Designing a minibinder for a SAM-dependent methyltransferase

A phenylalanine on a surface helix marks this site on the target, a SAM-dependent methyltransferase. Leucines lie beside it, and charged residues, mostly acidic, surround them. The starting binder is a helical protein of 63 residues that meets the site with its first two helices.

Target sequence: MTITYPDIKPWGRSFEDYVRMFSLTPADLKRKILGCGDGPASFNAELTECGGNIVSIDPVYSFSADQIRERIGETCDYVLDQTRKNQDKFVWQEIGSIAELERRRMSAMAKFLEDFPKGVVQKRYLAGELPSLPFGDGEFDLALCSHLLFLYTDNLSLDFHLRSMAELCRVAKEVRIFPLLDVNGNRSTYIDLLTDFLRAEKRDVMEVKVAYEFQKGGNTMLKIC

Starting binder: MSRSELVLLLVRVVEELVDEGFDIDSEKVARKIIKADQKDLDIAYKFAQEGRYEEAVRFFERK

Predicted starting complex, target first:
Amino acid sequence: MTITYPDIKPWGRSFEDYVRMFSLTPADLKRKILGCGDGPASFNAELTECGGNIVSIDPVYSFSADQIRERIGETCDYVLDQTRKNQDKFVWQEIGSIAELERRRMSAMAKFLEDFPKGVVQKRYLAGELPSLPFGDGEFDLALCSHLLFLYTDNLSLDFHLRSMAELCRVAKEVRIFPLLDVNGNRSTYIDLLTDFLRAEKRDVMEVKVAYEFQKGGNTMLKIC
Amino acid sequence: MSRSELVLLLVRVVEELVDEGFDIDSEKVARKIIKADQKDLDIAYKFAQEGRYEEAVRFFERK
């Protein structure tokens, strides 16, 4: 079953968040990067300002900047309220408060919205979705999948995860997935199955501890080469 | 057909049967499909080619 735009609340993370979630080194930032499921994250915009080479793909990119802005405004209070009700499931050492979380996410999404019309013209944002991407074999050096796979284990089937992982490995030489927890804070039950699948295809699969943690225990990415 | 293509096809068959109401432990069967040797994947695929989808999937319940 495919997640549609109304089912996912747009919630964007910054360049610094991506560097920490995926342990991106200066060498990584010079690679040709695919951002899969980036939504209104500012990573594409900020990396492009630094001379990077990135394409982001998300079904939300079929909408205009104004439509995306409206959806963000419609769902912001809901997302913050859910975070407030579940405060004990998050780490507050670095961010410190709901208000600071809001400021950080809104700042990132504002940068995305400002860049998005230009980025569409430059073909840096494409409408599309897993498990079928409009790219050739090995077109990218590195694919990053943030807050989509494993997170929505309850909503996206095992077939979807297997096919999506095969597709990411088809289009990119290296794949990184963050986080490895589902929305309830539990390790996704699909990780071990996907690891077995990938290793049967002779891929190196590693769980790598990273510097980012907001959801408690969500400090690990999956790295596939 | 590659091993990965066979695995993907058979897991989809499992999920389609569950969606149709068959009493199958989809995760347990999928795990066996993913770990199966080529011989067993080929046998199950032959059932699937003949339209015998339940037999293809339940083949793995005995493994």

All structures here are predictions, and every effect on binding is computed from them, not measured. Each variant is compared with the template, the best design so far. Edited positions always belong to the binder.

1. What does L to F at position 8, in helix 1, do? Result: The edit is predicted to stabilize the complex, and this variant becomes the template. The ring keeps the leucine's contacts with target L162, R163 and F197 and also reaches A166, so it probably fills this largely nonpolar patch better. Nearby contacts shift too: binder V11 and E15 now touch target L158, and binder R3 forms a salt bridge with target E201, while binder S4 and R12 draw away from target E201 and R163, respectively.

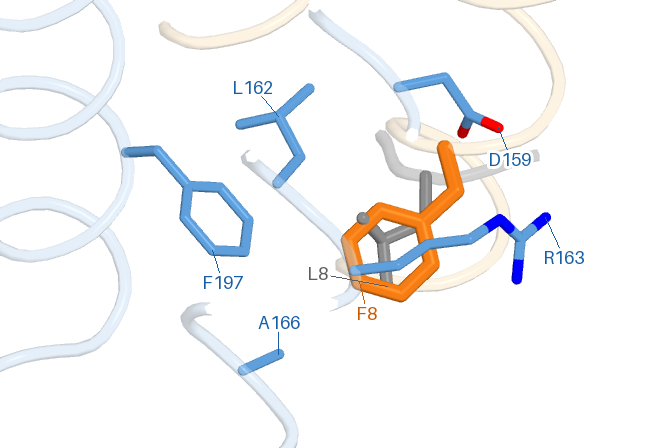
L to F at position 8, with the old side chain gray, the new one orange, and target D159, L162, R163, A166 and F197 blue. In every panel, a dashed line is a polar contact in that particular model; the text follows the consensus of the predictions, so the two can differ.

2. What follows from F to W at position 8? Result: Tryptophan is predicted to destabilize the complex, so F8 stays. Both rings touch target L162, R163, A166 and F197, and the contacts do not explain the difference. The larger ring may simply fit less comfortably.

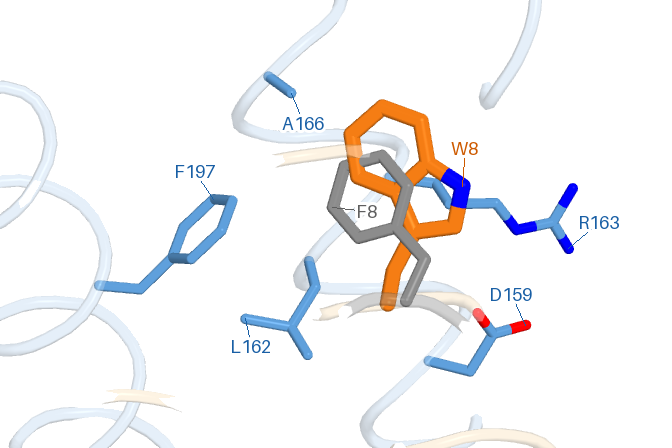
F to W at position 8, among target L162, R163, A166 and F197.

3. How does K to R at position 35, in helix 2, fare? Result: Predicted stability is about the same, and K35 stays. Arginine loses the lysine's packing against target D196 but preserves the salt bridge, suggesting that either positive side chain serves.

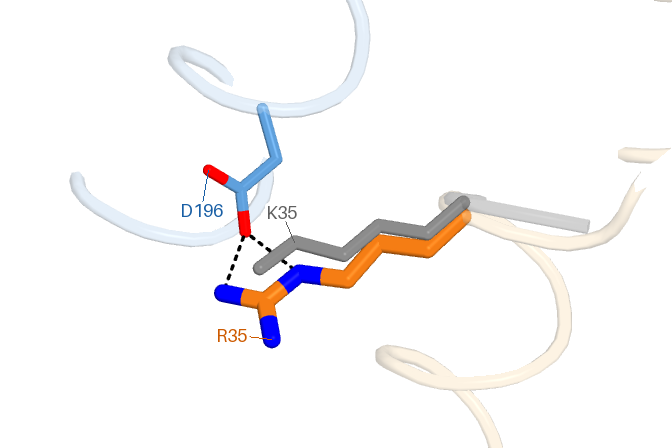
K to R at position 35, beside target D196.

4. What happens with R to F at position 3, early in helix 1? Result: This edit is predicted to destabilize the complex and is dropped. The arginine's salt bridge to target E201 gives way to a ring lying against F197, A200 and E201. Elsewhere, binder E27 gains a hydrogen bond to target T189, and binder K35 loses its packing against target D196. The new contacts apparently do not repay the lost charge pair.

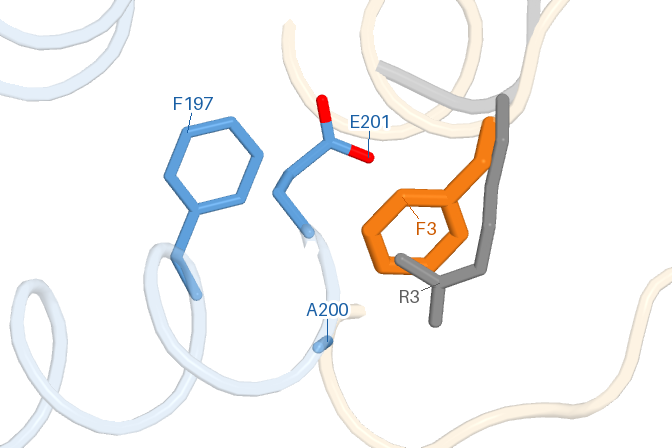
R to F at position 3, with target F197, A200 and E201.

5. What is the effect of F to Y at position 59, in helix 4? Result: The complex is predicted to be about as stable as before, so the template stands. Neither ring makes lasting contact with the target.

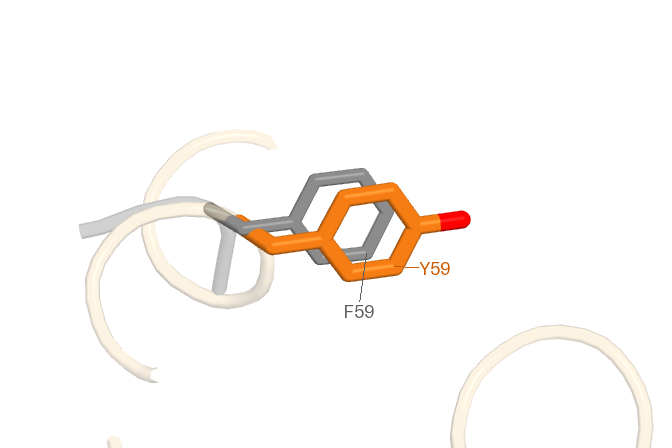
F to Y at position 59, with no target residue near enough to draw.

6. What does R to W at position 31, in helix 2, do? Result: It is predicted to destabilize the complex greatly, and R31 is retained. The arginine rests against target L193 and forms a salt bridge with D196. Tryptophan cannot supply that charge, which may be the cause, but the variant cannot be placed reliably on the target, so its contacts are unknown.

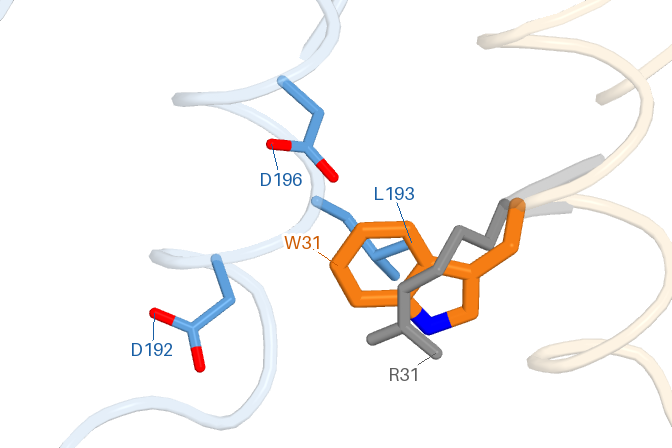
R to W at position 31, with target D192, L193 and D196.

7. What comes of R to M at position 3? Result: Methionine is predicted to destabilize the complex and is not kept. It is long and flexible like arginine, but uncharged, and the salt bridge to target E201 disappears with no lasting contact in its place. This points to charge as the useful feature.

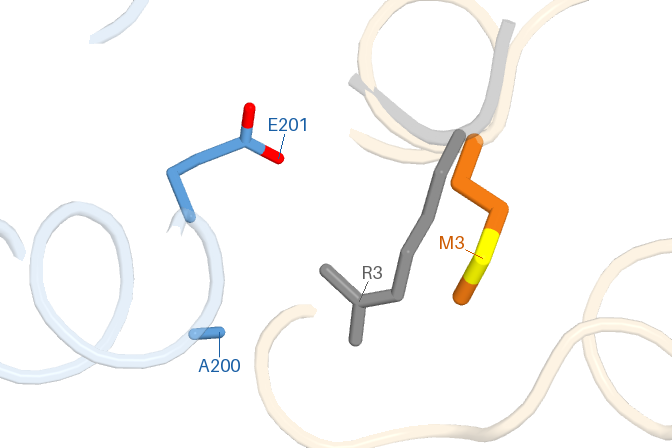
R to M at position 3, near target A200 and E201.

8. How does R to V at position 12, in helix 1, fare? Result: The prediction is a less stable complex, so R12 stays. Valine still touches target D159 but cannot form the arginine's salt bridge with it, and binder E15 loses its packing against target L158. Removing a positive charge from beside target R163 might ease repulsion, yet the attraction to D159 seems to matter more.

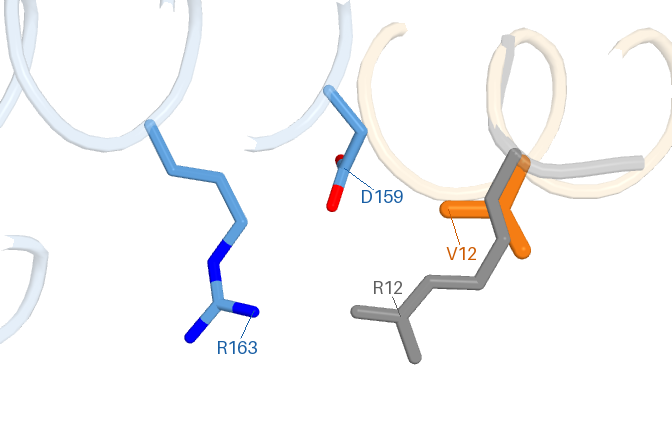
R to V at position 12, with target D159 and R163.

9. What happens with E to V at position 15, further along helix 1? Result: A large destabilization is predicted, and the template keeps E15. The glutamate accepts hydrogen bonds from the backbone of target L158 and D159 and lies against L158. Valine only grazes S157 and D159, and binder S4 also loses contact with target F197. Backbone NH groups at the start of a helix are good partners for a carboxylate, which probably explains the cost of a short nonpolar replacement.

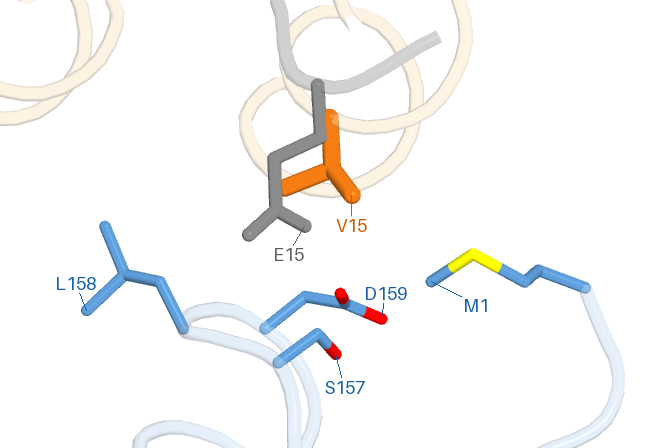
E to V at position 15, with target M1, S157, L158 and D159.

10. What follows from R to P at position 3? Result: Proline is predicted to destabilize the complex, leaving R3 in place. It makes no lasting target contact. Proline can also disturb a helix, but loss of the salt bridge to target E201 is the simpler explanation, since the phenylalanine and methionine variants share it.

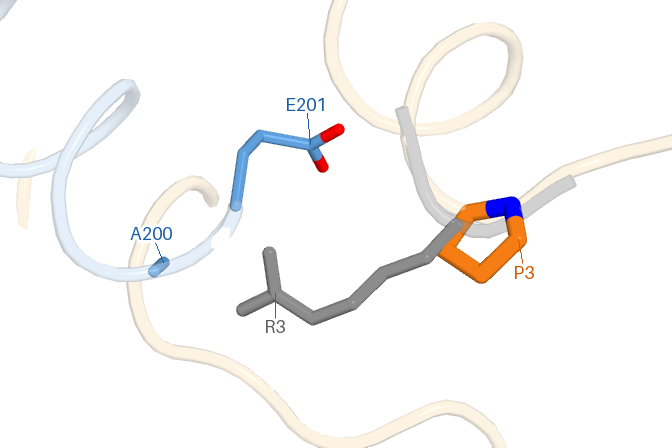
R to P at position 3, near target A200 and E201.

11. What is the effect of E to L at position 27, in helix 2? Result: Leucine is predicted to stabilize the complex and joins F8 in the new template. Where the glutamate only brushes target L193, leucine settles against both Y190 and L193. A nonpolar side chain likely suits this surface because it can cover it without pulling a charge out of water.

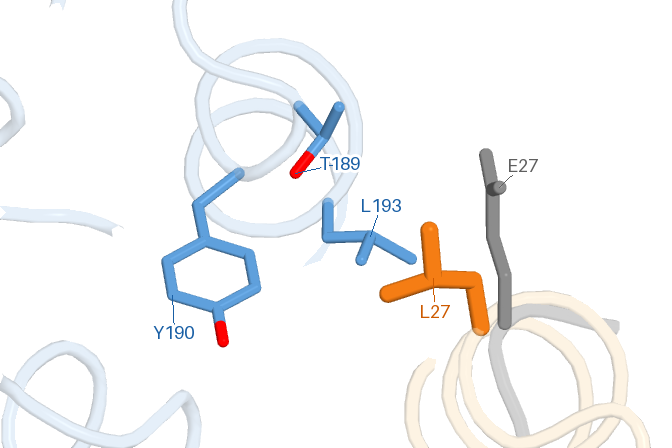
E to L at position 27, with target T189, Y190 and L193.

12. What does L to E at position 9, in helix 1, do? Result: Little change in stability is predicted, and L9 stays. The leucine has no lasting target contact, whereas glutamate forms a salt bridge with target R163. An exposed charge pair may gain little, because water already satisfies both partners.

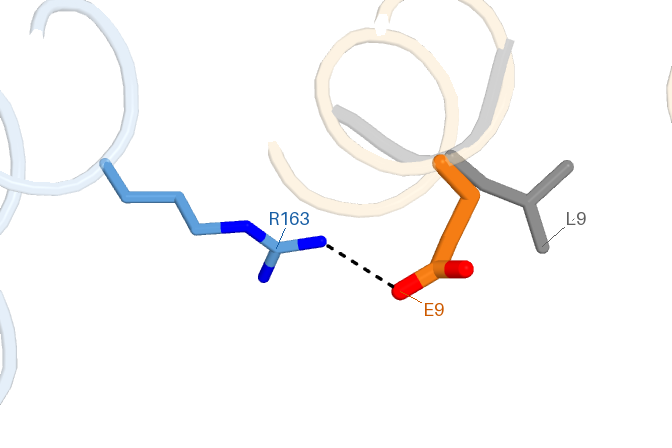
L to E at position 9, beside target R163.

13. How does K to R at position 35 fare with L27 present? Result: The edit is again predicted to be roughly neutral and is not carried forward. The salt bridge to target D196 survives without the lysine's packing. Binder L27 also loses contact with target L193, at no evident cost.

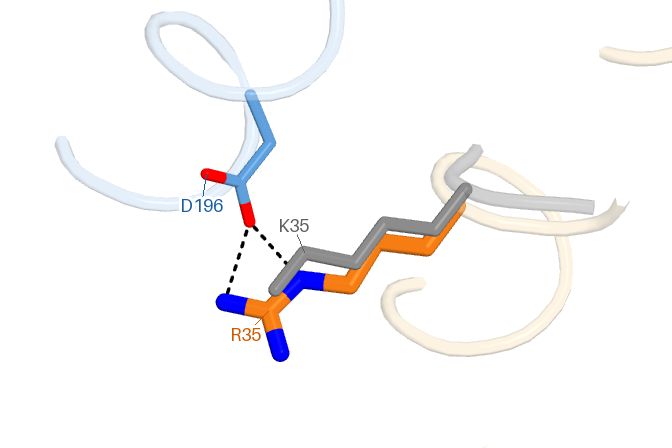
K to R at position 35, with target D196.

14. What comes of S to A at position 4, in helix 1? Result: Predicted stability hardly moves, so S4 remains. In this template the serine touches target F197 and hydrogen-bonds to E201. Alanine keeps only the F197 contact, which suggests that the hydrogen bond is dispensable.

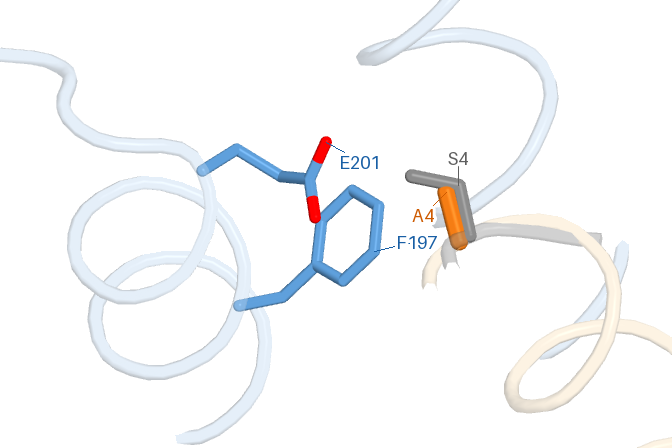
S to A at position 4, with target F197 and E201.

15. What happens with F to Y at position 47, in helix 3? Result: The edit is predicted neither to stabilize nor to destabilize the complex appreciably, and it is left out. With or without the hydroxyl, this ring does not consistently reach the target.

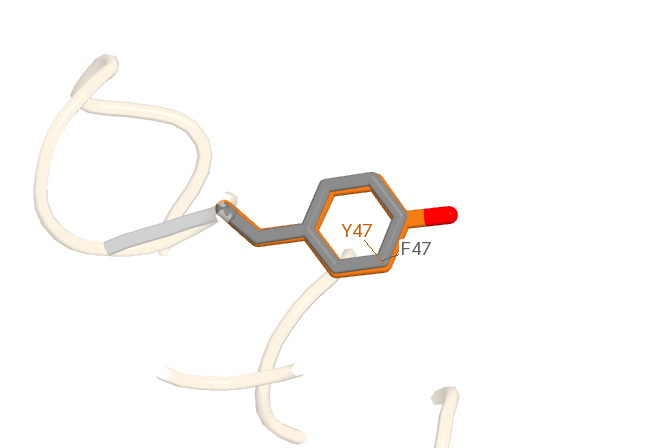
F to Y at position 47, with no target residue close enough to show.

16. What follows from R to Y at position 31? Result: Tyrosine is predicted to destabilize the complex severely, so R31 stays. The ring lies against target D192, L193 and D196, and the residue hydrogen-bonds to the L193 backbone, but the salt bridge to D196 is gone. Together with the tryptophan variant, this suggests a need for positive charge, a poor fit for bulky rings, or both.

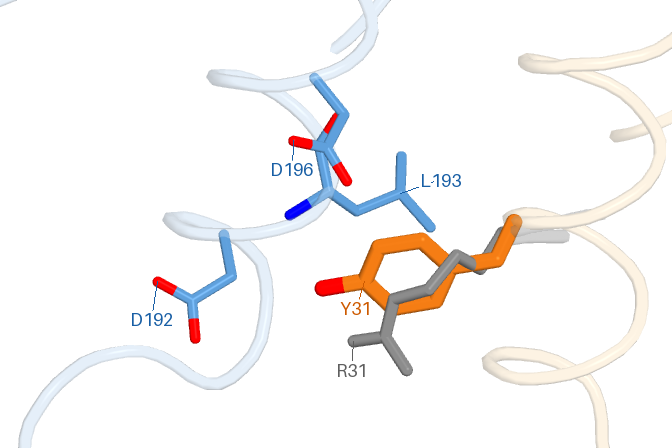
R to Y at position 31, among target D192, L193 and D196.

17. What is the effect of V to I at position 13, in helix 1? Result: The modelled complex is about equally stable, and V13 is kept. Although this helix meets the target, neither side chain engages it steadily, so the extra carbon probably has nothing there to cover.

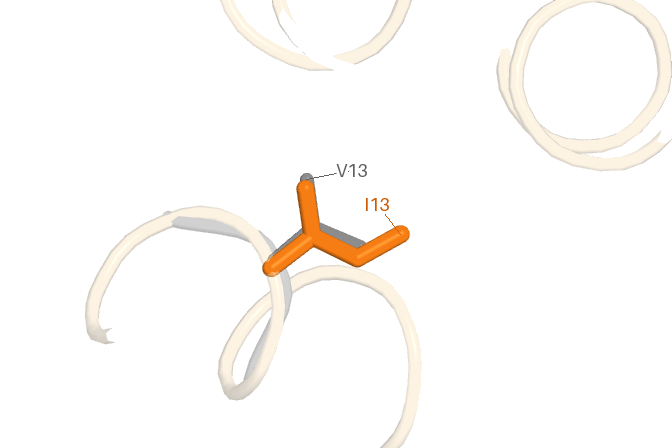
V to I at position 13, with no target residue within drawing range.

18. What does F to Y at position 59 do with L27 present? Result: Stability is predicted to be essentially unchanged, and the template stands. Neither ring holds a target contact. Binder L27 slips away from target L193, a shift that the contacts at position 59 do not explain.

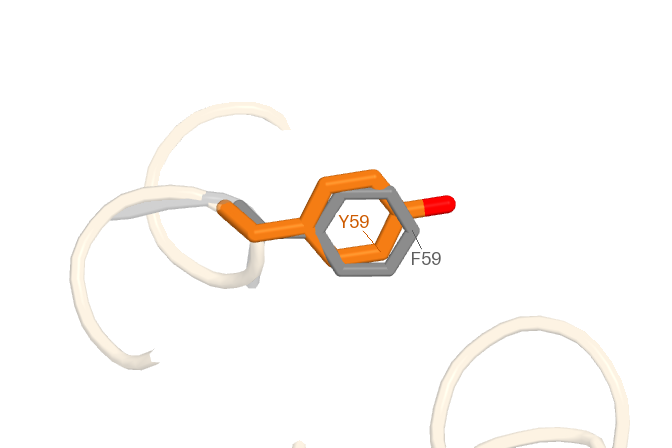
F to Y at position 59, with no target residue near enough to appear.

The best design overall is variant 11, which carries L to F at position 8 and E to L at position 27. Its complex is modelled with confidence and is predicted to be far more stable than the starting one.

Final binder: MSRSELVFLLVRVVEELVDEGFDIDSLKVARKIIKADQKDLDIAYKFAQEGRYEEAVRFFERK

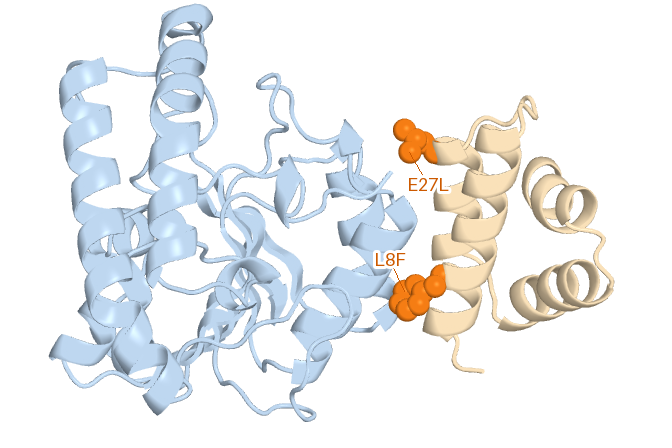
The whole final complex, with the target pale blue, the binder pale orange, and the changed side chains, F8 and L27, as orange spheres.

Against this target, the predictions favor a nonpolar center built from binder helices 1 and 2. Position 8 does better with phenylalanine than with leucine or tryptophan against target L162, A166 and F197, and position 27 prefers leucine to glutamate against target Y190 and L193. Binder V7, V11 and I34 complete this surface, though no variant tests them.

Around that center, the predictions favor specific charged partners: binder E15 for the backbone of target L158 and D159, and binder R3, R12 and R31 for target E201, D159 and D196, respectively. Position 35 accepts lysine or arginine, position 4 accepts serine or alanine, and the edits tried at positions 9, 13, 47 and 59 make little difference. The edits to avoid are those that trade the charges at positions 3, 12, 15 and 31 for nonpolar or aromatic side chains, with the largest predicted losses at 15 and 31.